# Side-chain swaps in a minibinder against an SRPBCC family protein

The target was an SRPBCC family protein from Lactobacillaceae, or possibly one domain of it.

Target sequence: MQYKLFSNIVSVNAELERVKEVLVHPQYLLEWVPEITTVNQEGAKFIIKRAEAALNQHETITLSTAGNHIRYQSTGGKLAYQIVFTITETAAGVSVLQEELYIPEKTNLQLPLKLLAPIAKHTFNVNLNNLASLIEKLPRLEN

Starting binder sequence: DRPLTAADRELIRIFREEIREPLVEAVGGDRARARRYLREAIRALAGNLNSEAVRELMAVAEEIQ

Here is the predicted structure of the unmutated complex.
């Protein structure tokens, strides 16, 4: 069973499809999550390494999509989690990106993670704002 | 380093005013264990925060006496 630890929302000056395009390519994590040092794709899996102090120094991300929902499922680290991104276009060229993080109700960690939700929410919100900035600065995705 | 934002200050306030004592209670009143847990949690979760914010959060952990 999983529960939602926190939710964050950011406005992005970009069309929904552009926001989605960045999120469906987890290689971009290197650009907006400063503590991530490598992202290696192995088939449908993305192998992540983070800097030394991180809780999940190593983890595997798998991606799934359903409409304008993009889900990152993390396994292989000290804490399994899911992030569900929901994208809504609110005006021409403007999107709202919601980030919801879910964790298992039972974990191998000894202390209640719910007390740590405020630091996790804040840290992920800083990264979410980095993501918004990245999306707004990328050249148009035409090839 | 960037200056502390309002969100950084609110997080520090929440930790100082709302988190410390419930954490001590959650570990059965063991204040040293609560301090260690909070330090480890900050280290593990705050890697992308500016260094002043991290220092302030660590100071809150050390105030658990």
């Amino acid at each position: 069973m999983q529960y939602k630890l926190f939710s964050n929302i950011v406005s992005v000056n970009a069309e929904l499809e552009r926001v989605k395009e960045v999120l469906v390519h987890p290689q971009y994590l290197l650009e907006w999550v400063p503590e991530i040092t490598t992202v290696n794709q192995e088939g449908a899996k993305f192998i992540i390494k983070r800097a030394e102090a991180a809780l999940n120094q190593h983890e595997t991300i798998t991606l799934s999509t359903a409409g304008n929902h993009i889900r990152y499922q993390s396994t292989g680290g000290k804490l399994a989690y899911q992030i569900v991104f929901t994208i809504t276009e609110t005006a021409a060229g403007v999107s709202v990106l919601q980030e919801e993080l879910y964790i298992p109700e039972k974990t191998n960690l000894q202390l209640p993670l719910k007390l740590l939700a405020p630091i996790a929410k804040h840290t992920f919100n800083v990264n979410l704002n980095n993501l918004a900035s990245l999306i707004e600065k990328l050249p148009r995705l035409e090839n | 380093d960037r200056p502390l934002t309002a969100a950084d200050r609110e997080l520090i306030r929440i930790f100082r005013e709302e988190i410390r004592e419930p954490l001590v209670e959650a570990v059965g009143g063991d204040r040293a264990r609560a301090r260690r847990y909070l330090r480890e949690a900050i280290r593990a979760l705050a890697g992308n925060l500016n260094s002043e914010a991290v220092r302030e959060l660590m100071a809150v952990a050390e105030e658990i006496q």

All structures and binding outcomes described here were computed, not measured.

## 1. Y37L

Tyr37, in the binder's second helix, rested against target Leu111 and Leu116. For Y37L, the predicted outcome was a gain of affinity over the start, making this mutant the reference, the design to beat. Leu37 only grazed target Leu111 and Pro112. Binder Phe15 gained contact with target Leu116 and Pro118, which binder Leu45 and Ile14, respectively, gave up. The smaller side chain may have let the interface settle differently.

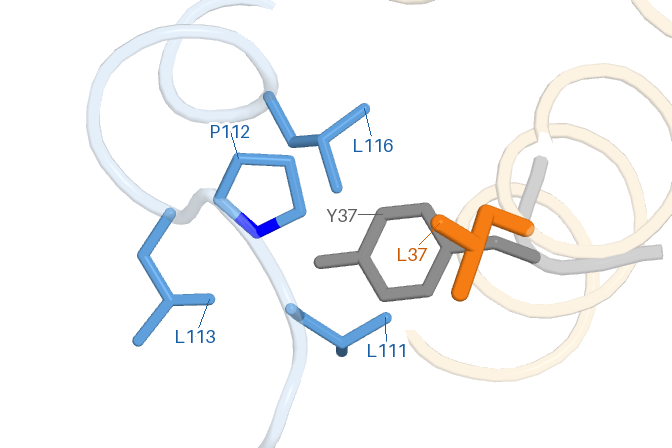
Y37L beside target Leu111, Pro112 and Leu116, with the old side chain gray, the new one orange and target residues blue. Throughout, dashed lines are the polar contacts of just the one model drawn; the text follows the consensus of the predictions, so the two can differ.

## 2. L45V

Binder Leu45, also in the second helix, touched target Ile119 and hydrogen-bonded through its backbone to target Thr123. L45V greatly weakened predicted binding. The mutant could not be placed reliably, but valine, short and branched near the backbone, may lack the necessary reach.

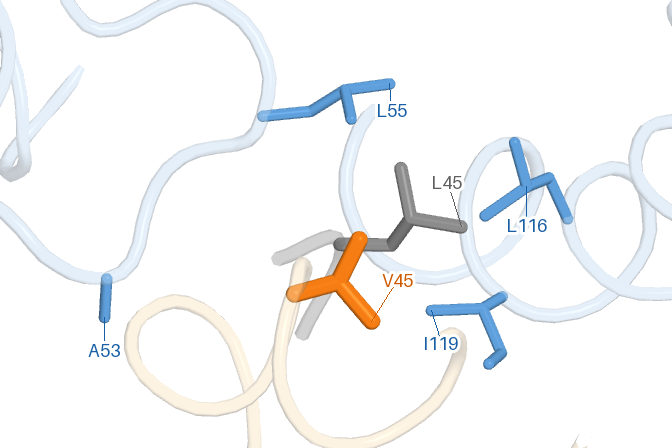
L45V with target Leu55, Leu116 and Ile119.

## 3. N48Y

Asn48, in a binder loop, lay against target Pro34 and hydrogen-bonded to target Asn127. Following N48Y, the binder was predicted to bind far more weakly. Its position on the target was uncertain; perhaps this corner had no room for a ring.

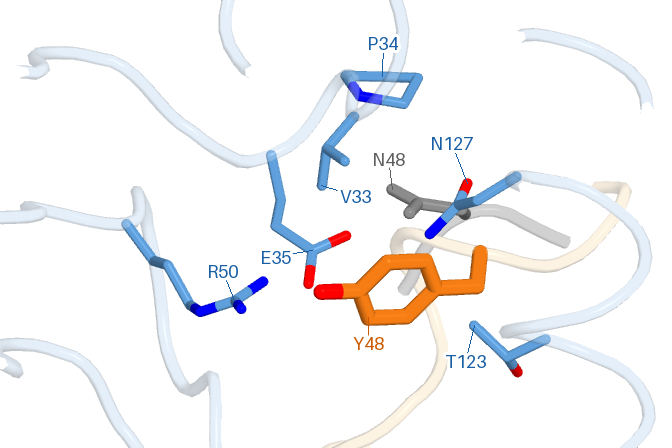
N48Y laid onto the reference pose, near target Pro34, Glu35 and Asn127.

## 4. A44L

Ala44, in the binder's second helix, nestled against target Leu55, and their backbones shared a hydrogen bond. The binder with A44L was expected to bind much less avidly than the reference. No dependable complex emerged, although leucine's forked side chain might have hindered that close approach.

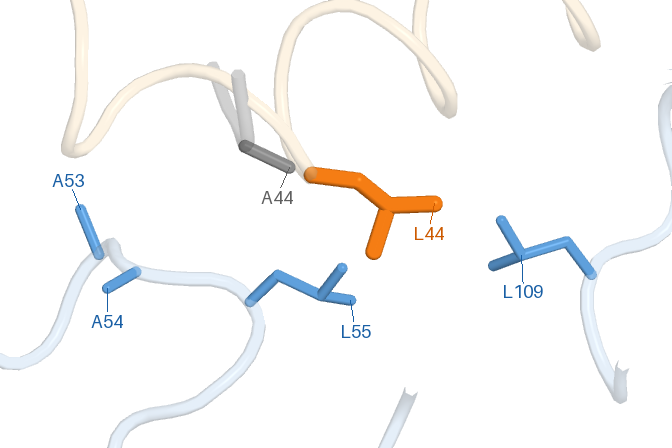
A44L with target Ala53, Ala54 and Leu55.

## 5. D8R

Asp8, in the binder's first helix, hydrogen-bonded to target His122. For D8R, the predicted outcome was a large loss of affinity. The new contacts could not be trusted, but long, positive arginine would be a poor substitute for a short hydrogen-bond acceptor.

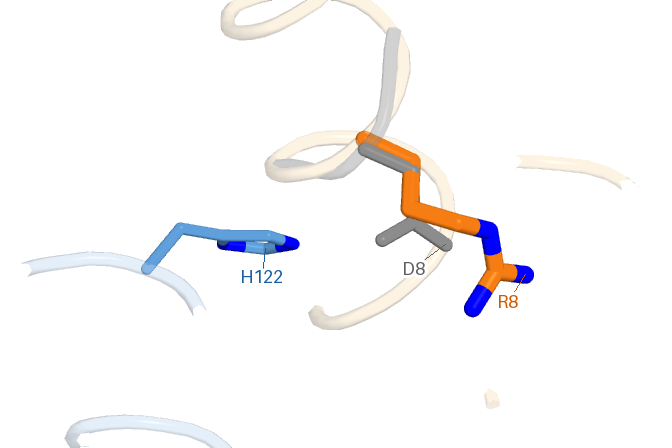
D8R laid onto the reference pose, beside target His122.

## 6. A44F

This swap again replaced binder Ala44, the partner of target Leu55. A44F had essentially no effect on predicted binding and was not kept. Phe44 spread over target Ala53, Ala54 and Leu55 without the backbone hydrogen bond, so added packing may have offset its loss. Size alone cannot explain A44L: a flat ring may fit where a forked chain does not.

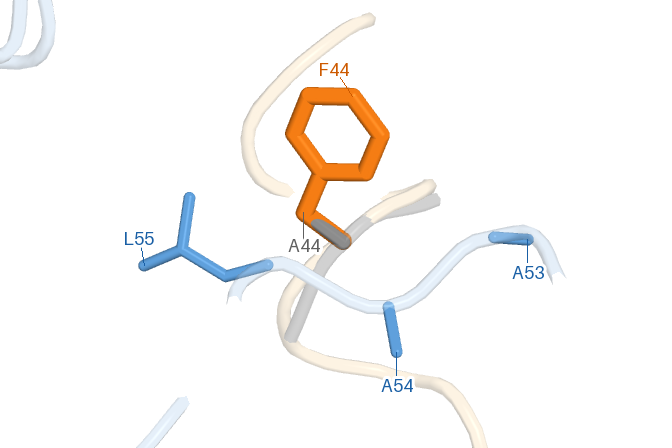
A44F with target Ala53, Ala54 and Leu55.

## 7. N48G

Binder Asn48 still met target Pro34 and Asn127 in the reference. Following N48G, the binder was predicted to bind more strongly, and this mutant became the reference. Gly48 merely brushed target Val126, but binder Leu49 now packed against that valine and binder Pro22 reached target Leu115. Glycine's flexibility may have allowed the adjustment.

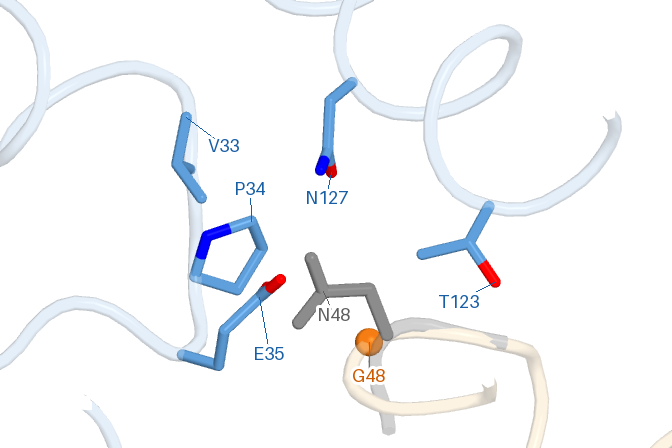
N48G with target Pro34, Glu35 and Asn127.

## 8. A46L

Ala46, in the binder's second helix, made only glancing contact with target Ile119 and Thr123. The binder with A46L was expected to bind far less avidly than the reference. It had no reliable placement, so crowding is only a guess. Light contact need not mean spare room.

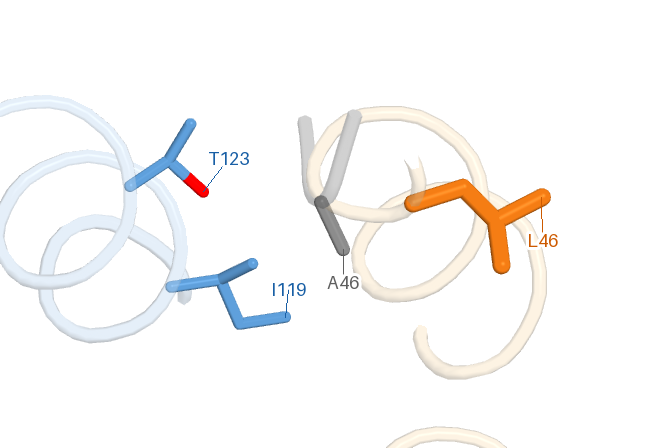
A46L laid onto the reference pose, near target Ile119 and Thr123.

## 9. F15V

Phe15, in the binder's first helix, covered target Leu116, Pro118 and Ile119. For F15V, the predicted outcome was a gain of affinity, and the swap joined the reference. Val15 kept only target Ile119, while binder Ile14 and Ile19 closed onto target Pro118 and binder Leu45 reached target Ala120. Removing the ring probably let these neighbours approach the target's hydrophobic helix.

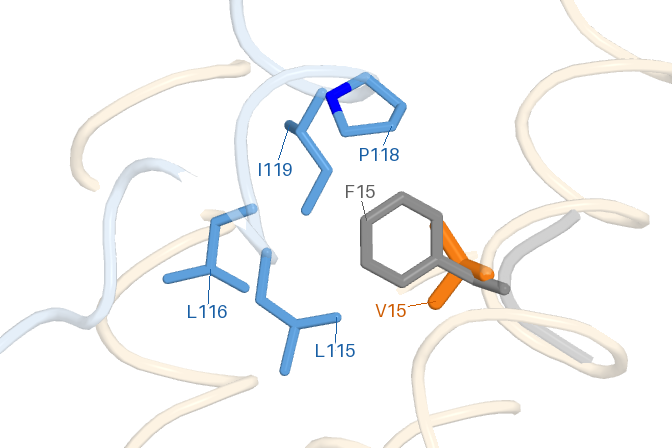
F15V with target Leu116, Pro118 and Ile119.

## 10. A41V

Ala41, in the binder's second helix, sat against target Leu116. A41V weakened predicted binding. Val41 kept that contact, but binder Glu40 lost target Leu111 and binder Leu49 lost target Val126, as though the added bulk propped the surfaces apart.

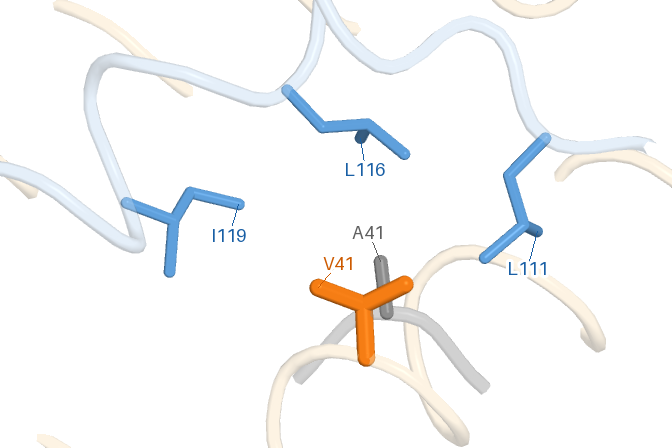
A41V with target Leu111, Leu116 and Ile119.

## 11. A41L

Binder Ala41, facing target Leu116, was next exchanged for leucine. Following A41L, the binder was predicted to bind far more weakly than the reference. Leu41 met target Leu111 instead, and binder Leu45 shifted from target Ala120 to Leu116. Binder Pro22 and Glu40 lost their packing on target Leu115 and Leu111, respectively. Both swaps at this position suggest a space sized for alanine.

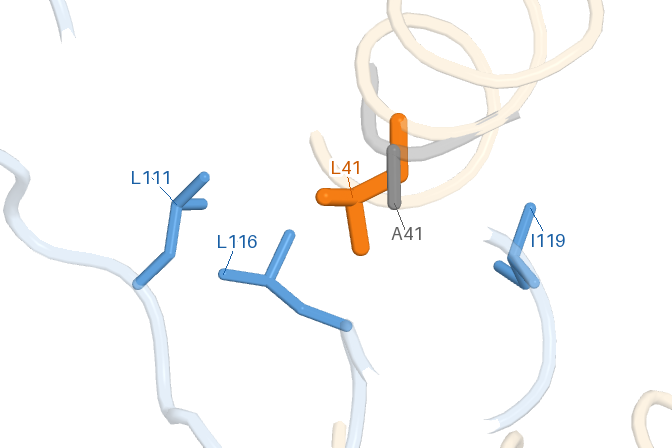
A41L with target Leu111, Leu116 and Ile119.

## 12. L23V and R43D

Leu23, in the binder's first helix, touched target Pro112 and Leu115, while Arg43, in its second, skimmed target Ala53. The binder with L23V and R43D was expected to bind about as avidly as the reference, and neither swap was kept. Val23 retained target Leu115, Asp43 grazed target Ala53 and Ala54, and binder Leu37 settled onto target Leu111 and Pro112. The swaps may each have been neutral, or may have cancelled out.

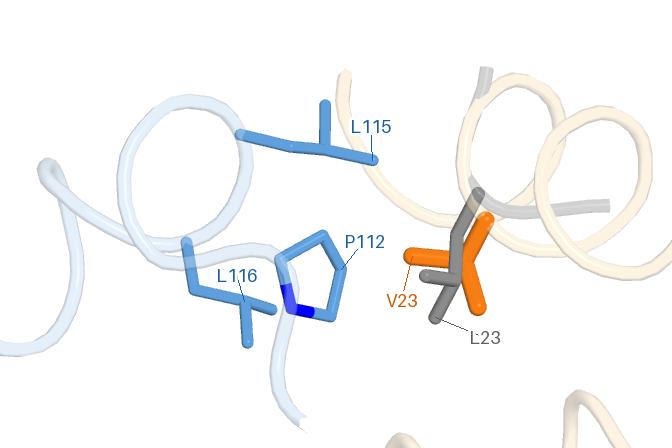
L23V with target Pro112, Leu115 and Leu116.

## 13. L11T

Leu11, in the binder's first helix, spanned target Pro118, Ile119 and His122. For L11T, the predicted outcome was a large loss of affinity. Thr11 held only Ile119, suggesting that threonine was too short and polar to cover this patch.

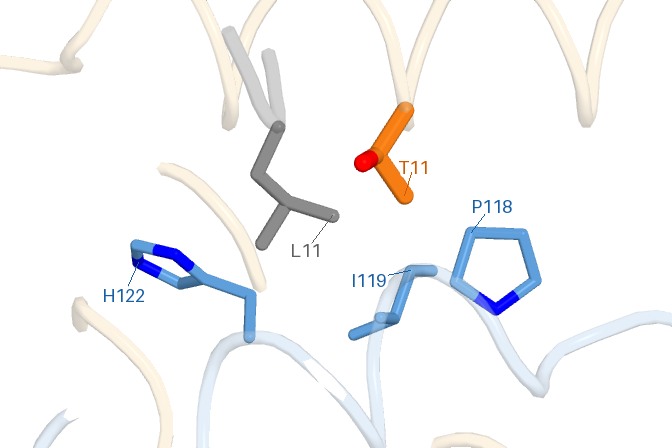
L11T with target Pro118, Ile119 and His122.

## 14. R2E

Arg2, in the binder's opening loop, scarcely reached target Val126. R2E left predicted binding about the same, and the reference stood. Glu2 made no lasting target contact, so charge here seemed to matter little.

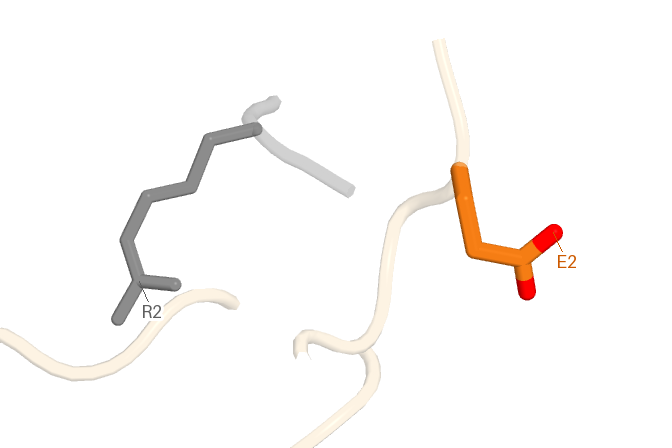
R2E with the old binder laid onto the new pose and no target residue near enough to draw.

## 15. R33Q

Arg33, in the binder's second helix, had no consistent partner on the target. Following R33Q, the binder was predicted to bind about as strongly as before, and the swap was not kept. Gln33 also lacked a partner, which probably explains the indifference.

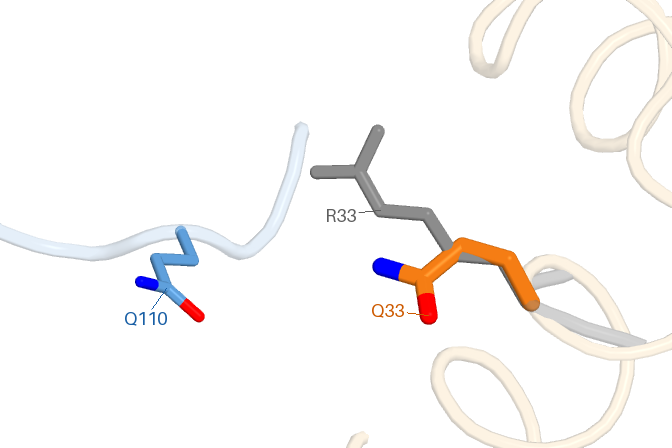
R33Q with target Gln110.

## 16. L11Y

This swap returned to binder Leu11, which lay across target Pro118, Ile119 and His122. The binder with L11Y was expected to bind much less avidly than the reference. No trustworthy arrangement emerged. Taken with L11T, this suggests that the patch needed both leucine's size and its nonpolar character.

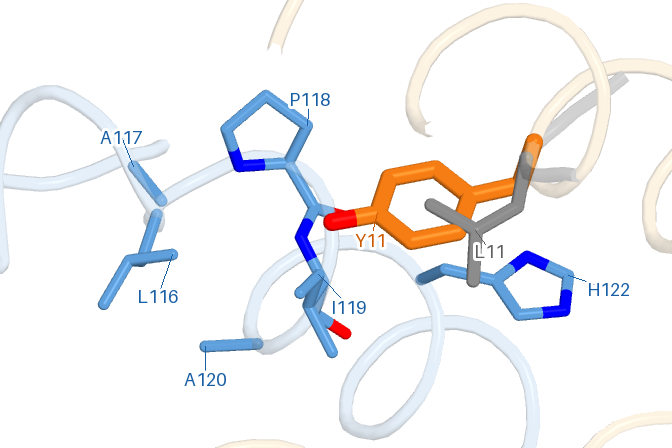
L11Y laid onto the reference pose, near target Pro118, Ile119 and His122.

## 17. A26H and G48N

Ala26, in the binder's first helix, made no persistent contact, and binder Gly48 by now lightly touched target Pro34 and Glu35. For A26H with G48N, the predicted outcome was a gain of affinity, and both entered the reference.

His26 leaned on target Pro112, and binder Leu37 packed against target Leu111 and Pro112. The restored Asn48 had different partners than at the start, touching target Glu35 and hydrogen-bonding to the backbone of target Ala53. That altered setting may reconcile this result with N48G, but neither swap can be credited alone.

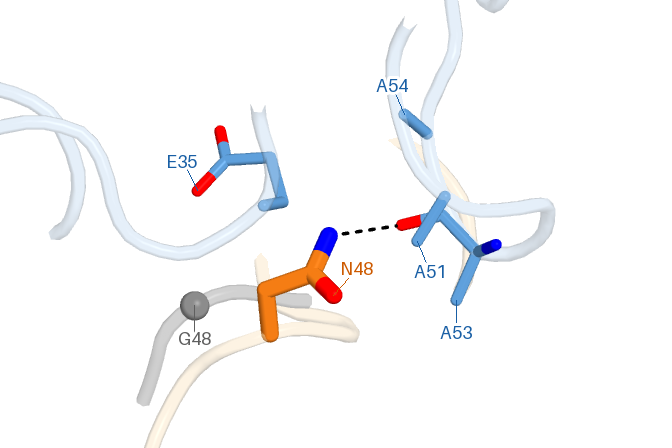
G48N with target Glu35, Ala53 and Ala54.

## 18. L45N

Binder Leu45 now packed against target Ile119 and Ala120, keeping its backbone hydrogen bond to target Thr123. L45N weakened predicted binding. Asn45 touched target Ile119 and Thr123, hydrogen-bonding to the latter, but left Ala120.

Elsewhere, binder His26 gained target Leu115 and binder Asn48 gained target Thr123, while binder Pro22 and Leu23 lost Leu115 and binder Leu37 lost target Pro112. A polar contact apparently could not replace leucine's nonpolar reach, in keeping with L45V.

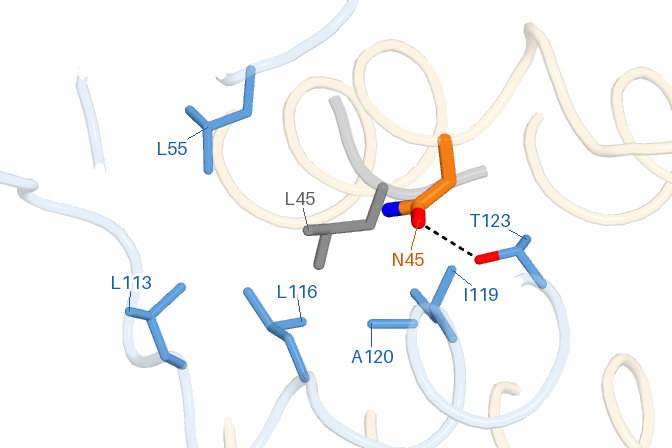
L45N with target Ile119, Ala120 and Thr123.

## What the predictions favor

The best design overall was mutant 17, predicted to bind far more strongly than the start. It carried F15V, A26H and Y37L, with position 48 back to asparagine.

Final binder sequence: DRPLTAADRELIRIVREEIREPLVEHVGGDRARARRLLREAIRALAGNLNSEAVRELMAVAEEIQ

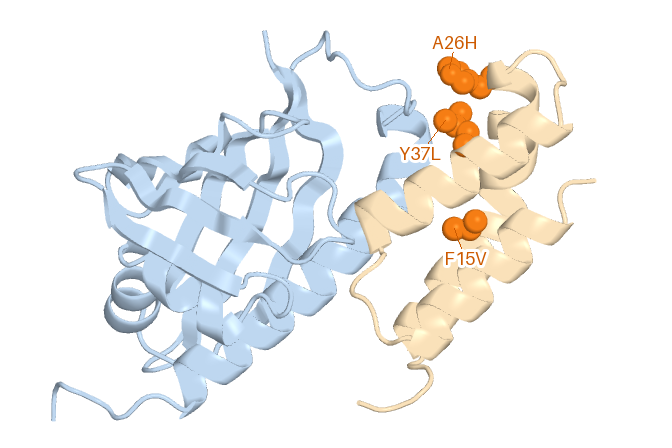
The final complex, with the target pale blue, the binder pale orange and side chains that differ from the start as orange spheres.

The predictions favor moderately sized nonpolar side chains against the target's helical Leu115, Leu116, Pro118, Ile119 and Ala120. On the binder, that means leucine at 11 and 45, alanine at 41 and valine rather than phenylalanine at 15, supported by Ile14, Ile19, Pro22 and Leu23. Beside the target's Leu111 and Pro112 loop, they favor leucine over tyrosine at binder position 37.

Hydrogen bonds border this packing, joining binder Asp8 to target His122 and the backbones of binder Ala44 and Leu45 to target Leu55 and Thr123, respectively. Binder position 48 suits glycine or asparagine, depending on context, and His26 was favored only as tested together with Asn48.

The predictions argue against enlarging binder Ala41, and against threonine or tyrosine at 11, valine or asparagine at 45, leucine at 44 or 46, arginine at 8 and tyrosine at 48. On this target they favor a close fit over added bulk.